The target is an MmcQ/YjbR family DNA-binding protein from Opitutaceae.

Target sequence: MAATLTLVRRLALALPEVTERLCHGTPTFYVRKKLMLRMWEDGETLVCKLPMELRDTLIDEAPDVFSTTDHYRDYPTVLINLNAVSPSVLATRITAAWREVAPAKLVAQHPTLST

Starting minibinder sequence: DEEEEEIEEELEELWDDGYELIEALMGDSKDFNLDVFVHRNKFYIKVDVPDKYLKSAYRLFLRYLRENGLEDKVKVRVYSFDGRRKEEEEEENQ

Predicted structure:
Amino acid sequence: MAATLTLVRRLALALPEVTERLCHGTPTFYVRKKLMLRMWEDGETLVCKLPMELRDTLIDEAPDVFSTTDHYRDYPTVLINLNAVSPSVLATRITAAWREVAPAKLVAQHPTLST
Amino acid sequence: DEEEEEIEEELEELWDDGYELIEALMGDSKDFNLDVFVHRNKFYIKVDVPDKYLKSAYRLFLRYLRENGLEDKVKVRVYSFDGRRKEEEEEENQ
């Protein structure tokens, strides 16, 4: 549990202007006050921002890693199962969440992170 | 491209306004989430708050939409952390 959150923290806090605070009791990560990642209370599920059109592809390709619920269906997020996701896929998704949420000017200042 | 940039600017304005509103409502408490996005050609404001703020946050954002002429363009959805309850408009023009 702590080791999995430790990896999320390491990956997220390495990104430009990302901060962490508790939001209603769970670790939540922001770039310039905008939510990009949120832990569920179970400590095993990460809510991760992404373009809604990409979500269905991810779920189809790796349903043991990516999911959603009816509650989140119309919200631009995917649920990531931290017990199943590889570190490289997690890093890719966290960086992409930052790229999706961060202001375009900030993203432009870090072209190596746009992949 | 220019349309996408205009949408992004509108999203930022809604977010900035919404953040200011929710901060004024909740004072020192940061126990909320605010997000703004586009879905099916409509703008959404999504707010997560503790249950005790659910109705007041909903009324606050609905008033904001009315005062700015945004009721036809923007939907507000307010969710409670505590019970996963929500408040949303039953009619688009109210």

All structures and binding effects described here come from computation, and none has been measured.

The variant D35E/K46E/D82N is predicted to bind far worse than the starting design, which remains the parent sequence. In the parent, binder strand residue D35 forms a salt bridge with target K49 and a hydrogen bond with target Y75. Binder K46 rests against the same tyrosine, and binder D82 hydrogen-bonds to target H24. The variant cannot be placed reliably on the target, so the loss cannot be traced to any one contact.

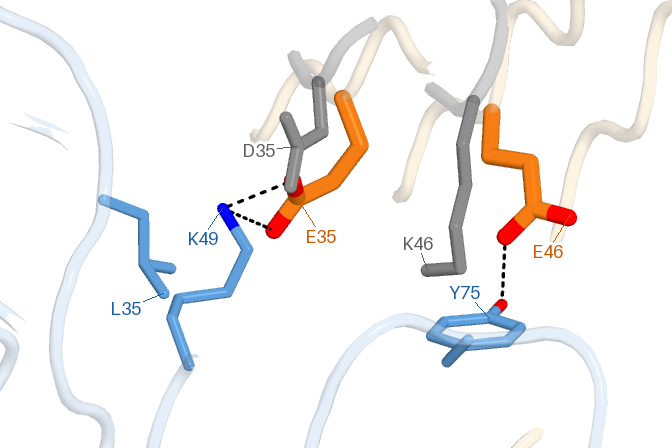
D35E and K46E near target L35, K49 and Y75, with old side chains in gray, new ones in orange and target residues in blue. In every panel, a dashed line is a polar contact in that particular model; the text follows the consensus of the predictions, so the two can differ.

With E12G/N33V/D35M, predicted affinity falls sharply. The mutations remove the polar groups that join binder E12 to target K34, binder N33 to target Y30, and binder D35 to target K49. Again no dependable pose emerges, plausibly because these pairings help orient the binder.

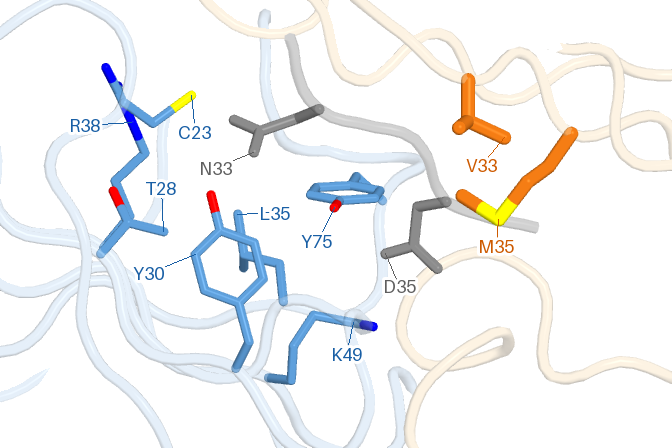
N33V and D35M, laid onto the parent's pose, near target Y30, L35, K49 and Y75.

K30E/D35E/Y79F reduces predicted binding. Binder position 30 loses its backbone hydrogen bond to target R21. The longer E35 still pairs with target K49 but leaves target Y75, while binder F79 lies against both that tyrosine and target H71. The whole binder shifts, which makes the contributions hard to separate.

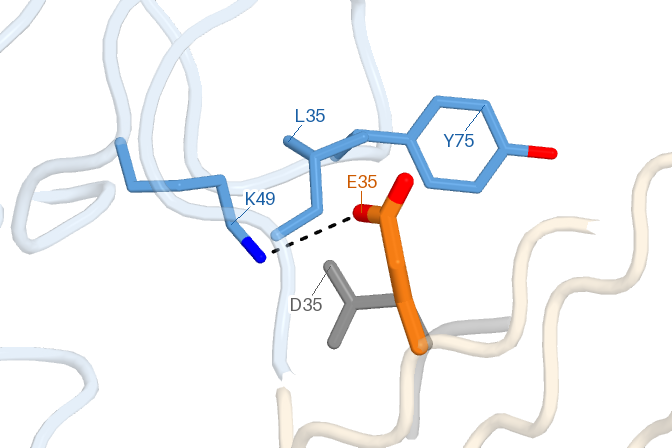
D35E beside target L35, K49 and Y75.

K30L/F37Y improves predicted binding and becomes the parent sequence. In a binder loop, L30 keeps the backbone bond to target R21 and now also leans against that residue, which a neutral side chain may do more readily than a lysine. On the binder's first strand, Y37 retains the ring contacts with target D74, Y75 and P76 and adds a hydrogen bond to the D74 backbone. Either mutation could account for the gain.

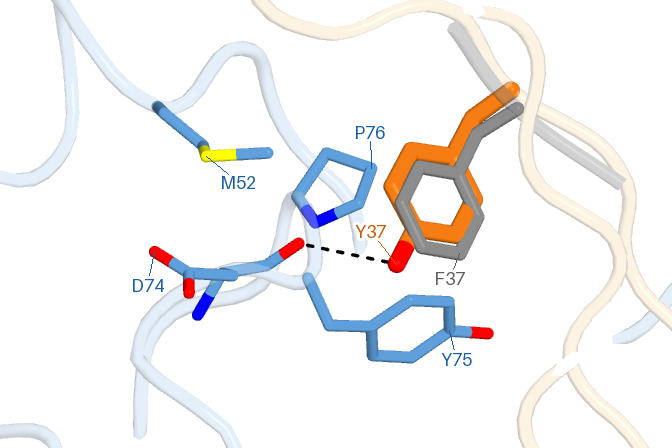
F37Y among target M52, D74, Y75 and P76.

Predicted affinity rises with H39Y/K46R, and both mutations are carried forward. Binder Y39 spans target M52 and D74, where the parent's histidine lies only against M52. On the binder's second strand, R46 stays against target Y75 and adds hydrogen bonds to the backbone and side chain of target H71. Arginine's broad array of donors probably suits this target loop better than lysine's single amine, although its effect is not isolated.

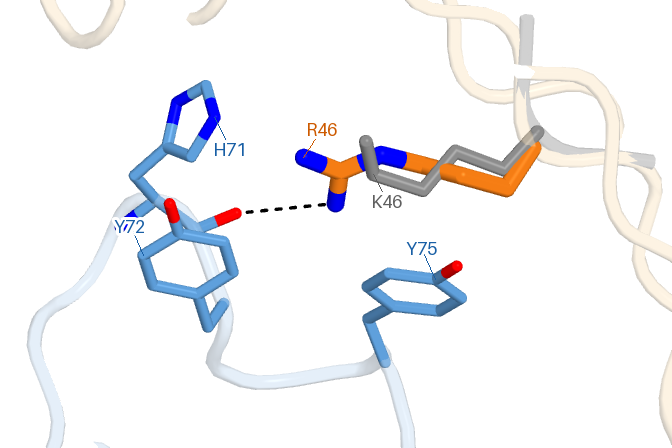
K46R with target H71, Y72 and Y75.

L11I/Y44I leaves predicted binding essentially unchanged and is not adopted. Binder position 11 makes no lasting contact with either side chain. Binder Y44 only grazes target D74, so its ring appears dispensable.

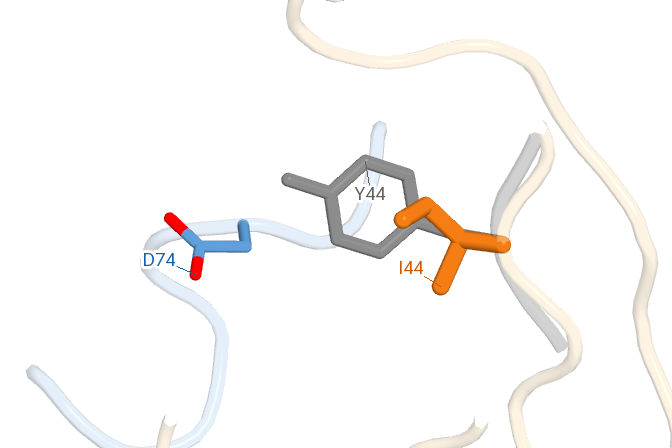
Y44I near target D74.

R85N/K86G is predicted to be harmless, and the parent sequence is retained. Neither of these binder loop positions engages the target before or after mutation. Elsewhere, binder R46 trades a hydrogen bond to target H71 for contact with target Y72, with little net consequence.

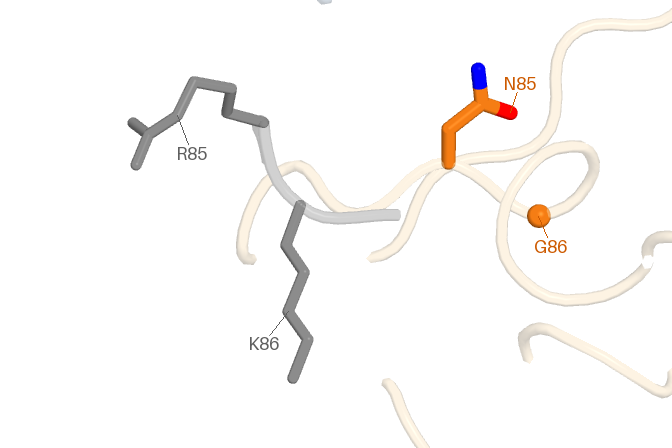
R85N and K86G, with the old binder laid onto the new pose and no target residue close enough to draw.

L30V/F32G/R46I is predicted to be very harmful. The shorter V30 keeps the backbone bond to target R21 but loses the packing. Binder I46 still meets target Y75, yet its hydrocarbon side chain cannot hydrogen-bond to target H71. Binder F32 has only marginal contacts to lose, though glycine may loosen its loop.

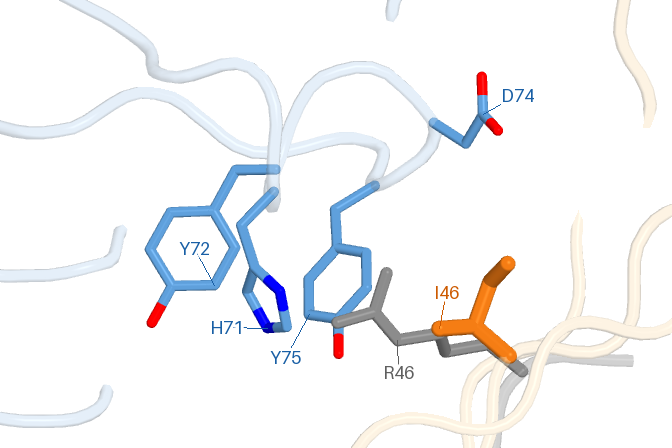
R46I beside target H71, Y72, D74 and Y75.

The variant R77Q/D82P is predicted to bind worse. On the binder's third strand, R77 forms a salt bridge with target D74, which neutral glutamine merely brushes. Proline at binder position 82 settles against target Y72 but gives up the hydrogen bond to target H24. The new packing apparently does not repay the lost polar interactions.

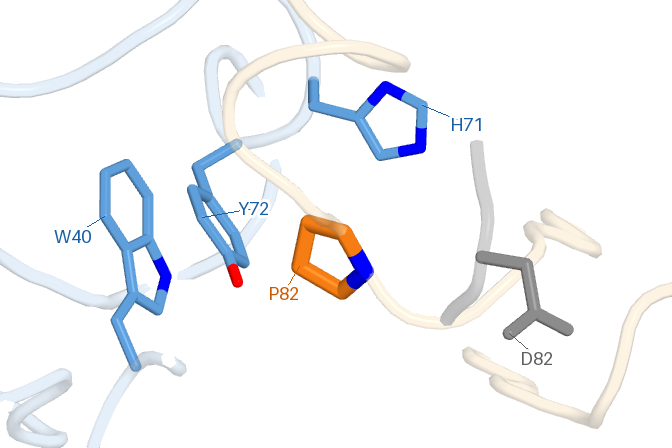
D82P near target W40, H71 and Y72, with the old binder laid onto the new pose.

D31R/E88S greatly reduces predicted binding. Binder D31 sits against target H24 and hydrogen-bonds to its backbone, whereas arginine scarcely reaches that residue. The binder moves, gaining contacts near the target's C-terminus while losing packing against target R21, K34 and L35. Since binder position 88 has no stable contact, replacing the short acceptor at 31 with a long cation is the likelier cause.

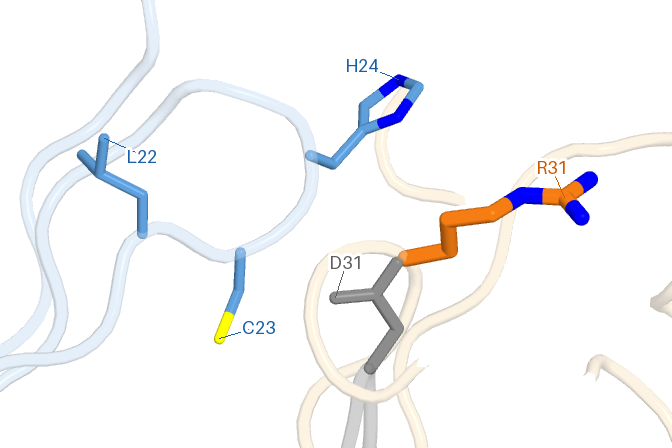
D31R next to target L22, C23 and H24.

Predicted affinity falls steeply with Y44W/F81K. The ring of binder loop residue F81 nestles against target C23, H24 and R38. Lysine exchanges this packing for a hydrogen bond to target T26, and the pose changes. Although binder W44 gains contact with target D74, the result suggests that the patch around target R38 prefers a flat, neutral ring to another positive charge.

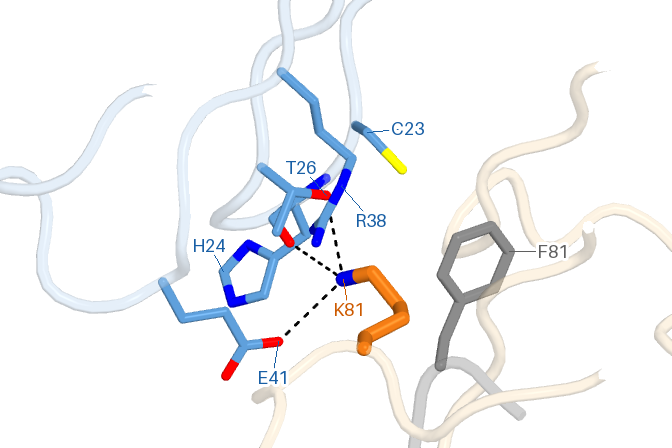
F81K among target C23, H24, T26 and R38.

W15E/F32N is predicted to be harmful. On the binder's first helix, W15 lies across target K33 and K34, and glutamate replaces this packing with a salt bridge to K34. Lysines offer long hydrocarbon stems as well as charges, and covering those stems may be worth more than an exposed ion pair. F32N could also contribute, although its contacts remain faint.

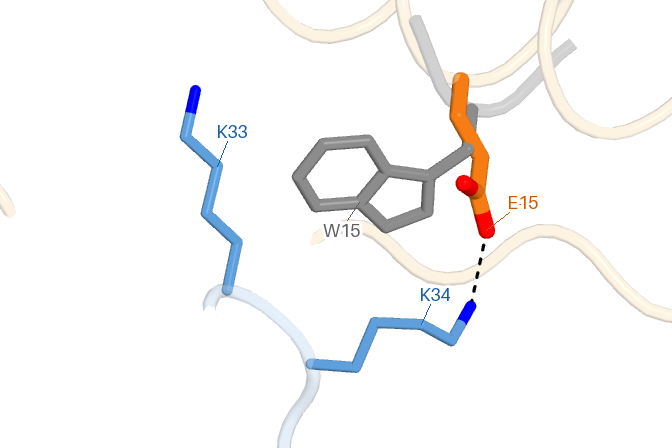
W15E facing target K33 and K34.

With D35E/Y44A, predicted binding is much reduced. Binder E35 preserves the salt bridge to target K49 but loses the hydrogen bond to target Y75, and A44 loses a glancing contact with target D74. The earlier tolerance of isoleucine at binder position 44 casts suspicion on D35E, although alanine might also support the strand poorly.

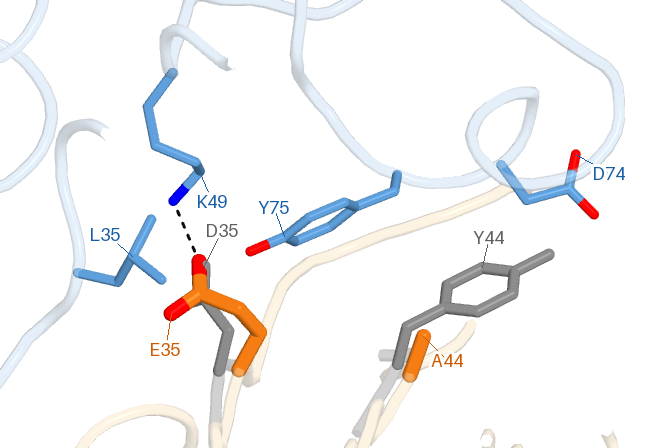
D35E and Y44A with target L35, K49, D74 and Y75.

Y37F/R46I is predicted to bind worse than the parent sequence. Both mutations remove side-chain hydrogen bonds, from binder position 37 to the backbone of target D74 and from binder position 46 to target H71. Target Y75 also parts from binder N33 and D35 and engages binder D48 instead. Nonpolar contact alone seems a poor substitute along this target loop.

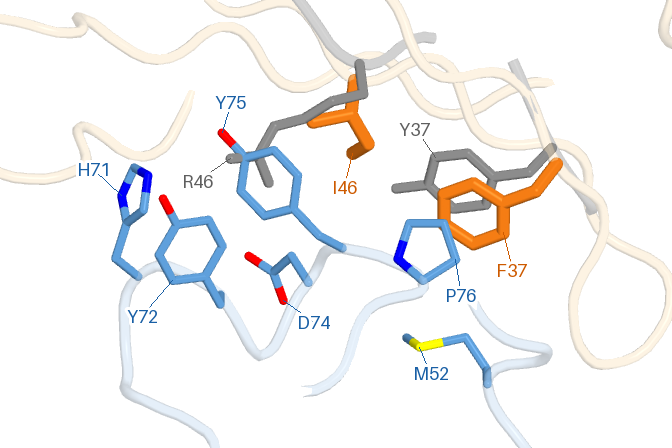
Y37F and R46I around target M52, H71, D74, Y75 and P76.

W15F/D48Y/R63K is predicted to be helpful and gives the new parent sequence. Binder F15 covers target K33 and K34 as tryptophan does, and binder position 63 stays out of contact. On the binder's second strand, D48 hardly meets target H71, but Y48 both rests against it and hydrogen-bonds to it. This is the most evident source of the gain, though the mutations are not tested separately. Nearby hydrogen bonds also rearrange: binder D31 gains one to target H24, while binder R46 loses one to target H71.

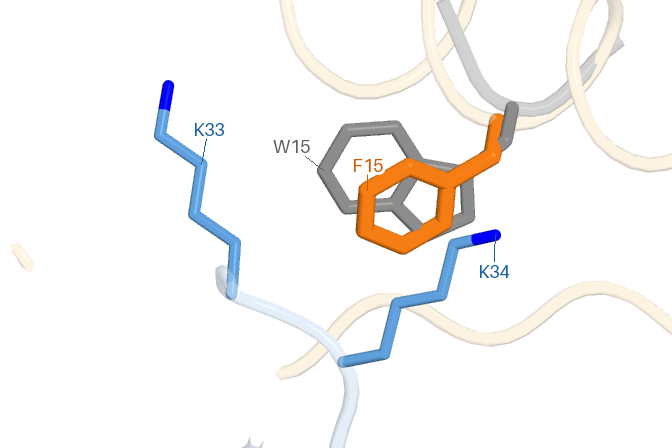
W15F alongside target K33 and K34.

Y48L/R77Q causes a large fall in predicted affinity. Leucine keeps neither of the tyrosine's interactions with target H71. Target D74 loses its salt bridge to binder R77, as well as one that binder R46 makes in this parent. Both mutations thus remove contacts with the same target loop, and both probably matter.

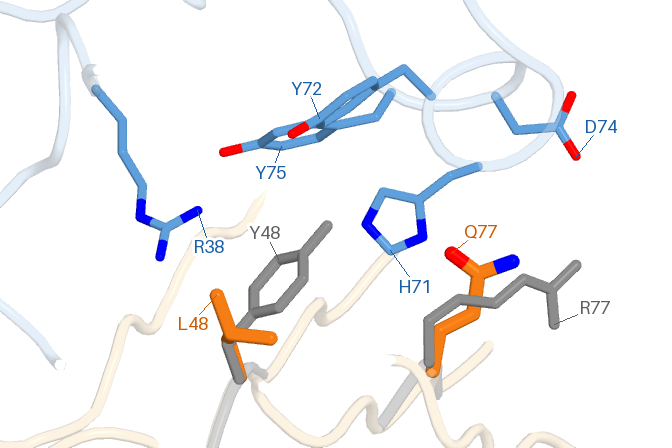
Y48L and R77Q near target H71, Y72, D74 and Y75.

F32Y/D35E/Y37F is predicted to bind far worse. Binder position 32 loses the backbone hydrogen bond that it makes to target R21 in this parent, and F37 lacks the hydroxyl that bonds to the backbone of target D74. Binder R77 also ends up near the like charge of target R73. Here binder E35 keeps all of aspartate's interactions, so the contacts do not explain any cost from it.

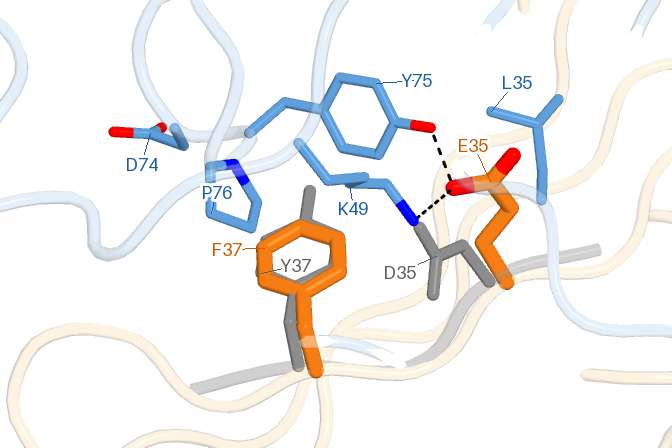
D35E and Y37F beside target K49, D74, Y75 and P76.

Predicted binding is about unchanged by L34V/R77K, and the parent sequence stands. Binder position 34 has no persistent target contact, and K77 maintains the salt bridge to target D74. Set beside the variants containing R77Q, this suggests that positive charge matters more here than the shape of arginine.

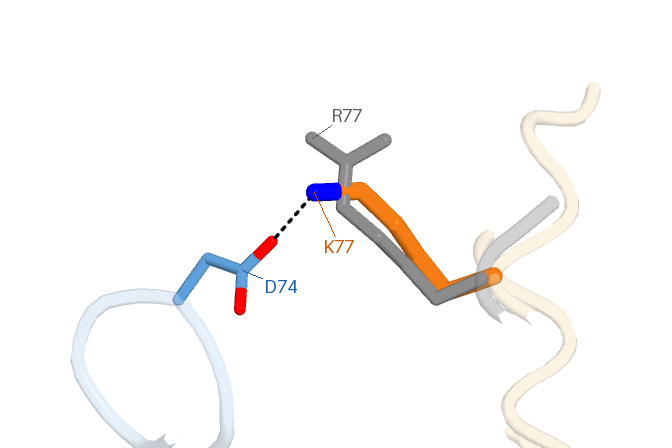
R77K opposite target D74.

E12M/F81A is predicted to be severely harmful. Methionine cannot form binder E12's salt bridge with target K34, and alanine lacks the ring that meets target C23, H24 and R38. No reliable bound arrangement is found, so the share of each mutation is unknown.

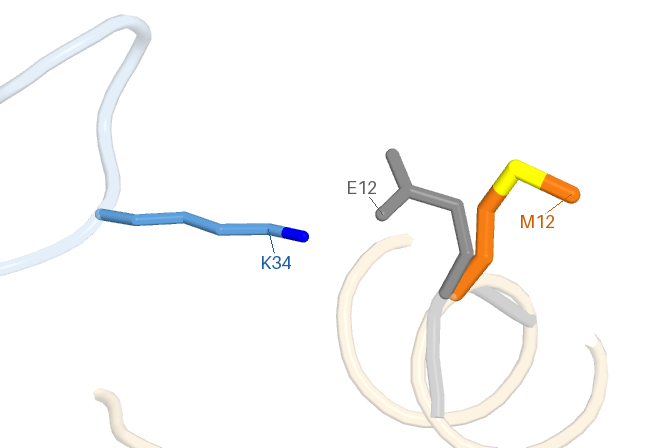
E12M, laid onto the parent's pose, near target K34.

The best design overall carries W15F/K30L/F37Y/H39Y/K46R/D48Y/R63K. It is predicted to bind far better than the starting design, and its interface is modelled with confidence.

Final sequence: DEEEEEIEEELEELFDDGYELIEALMGDSLDFNLDVYVYRNKFYIRVYVPDKYLKSAYRLFLKYLRENGLEDKVKVRVYSFDGRRKEEEEEENQ

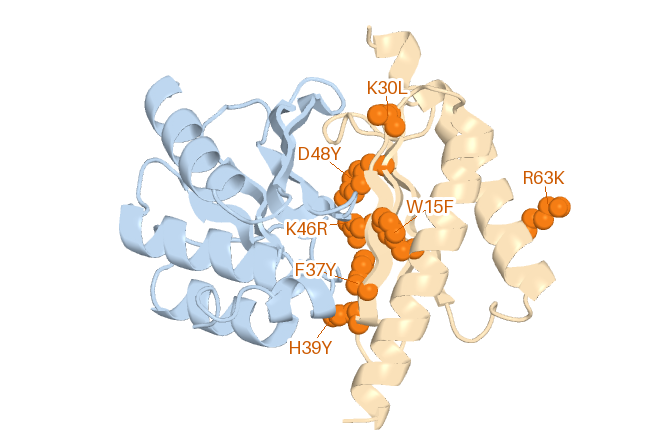
The whole final complex, with the target in pale blue, the binder in pale orange and side chains that differ from the start as orange spheres.

The predictions favor a binder whose strands meet the target loop from H71 to P76 with side chains that both pack and hydrogen-bond: tyrosines at binder positions 37 and 48 and arginine at 46, supported by the rings of Y39 and Y79. They also favor arginine or lysine at binder position 77, opposite target D74, and aspartate at 35, serving target K49 and Y75. Around target H24, the preferred binder residues are the short acceptors D31 and D82 and the aromatic F81. Nearby, the backbones of binder L30 and F32 hold target R21, and binder N33 bonds to target Y30. On the binder's first helix, an acid at 12 and aromatic rings at 15 and 19 complement target K33 and K34.

Because the mutations come in groups, preferences at single positions remain inferences. Binder positions 11, 34, 63, 85 and 86 appear tolerant of the substitutions tried. The predictions weigh against lengthening binder D35 to glutamate, reversing the charge at 31, neutralizing 12 or 77, removing the rings at 15 or 81, and putting purely nonpolar side chains at 37, 46 or 48.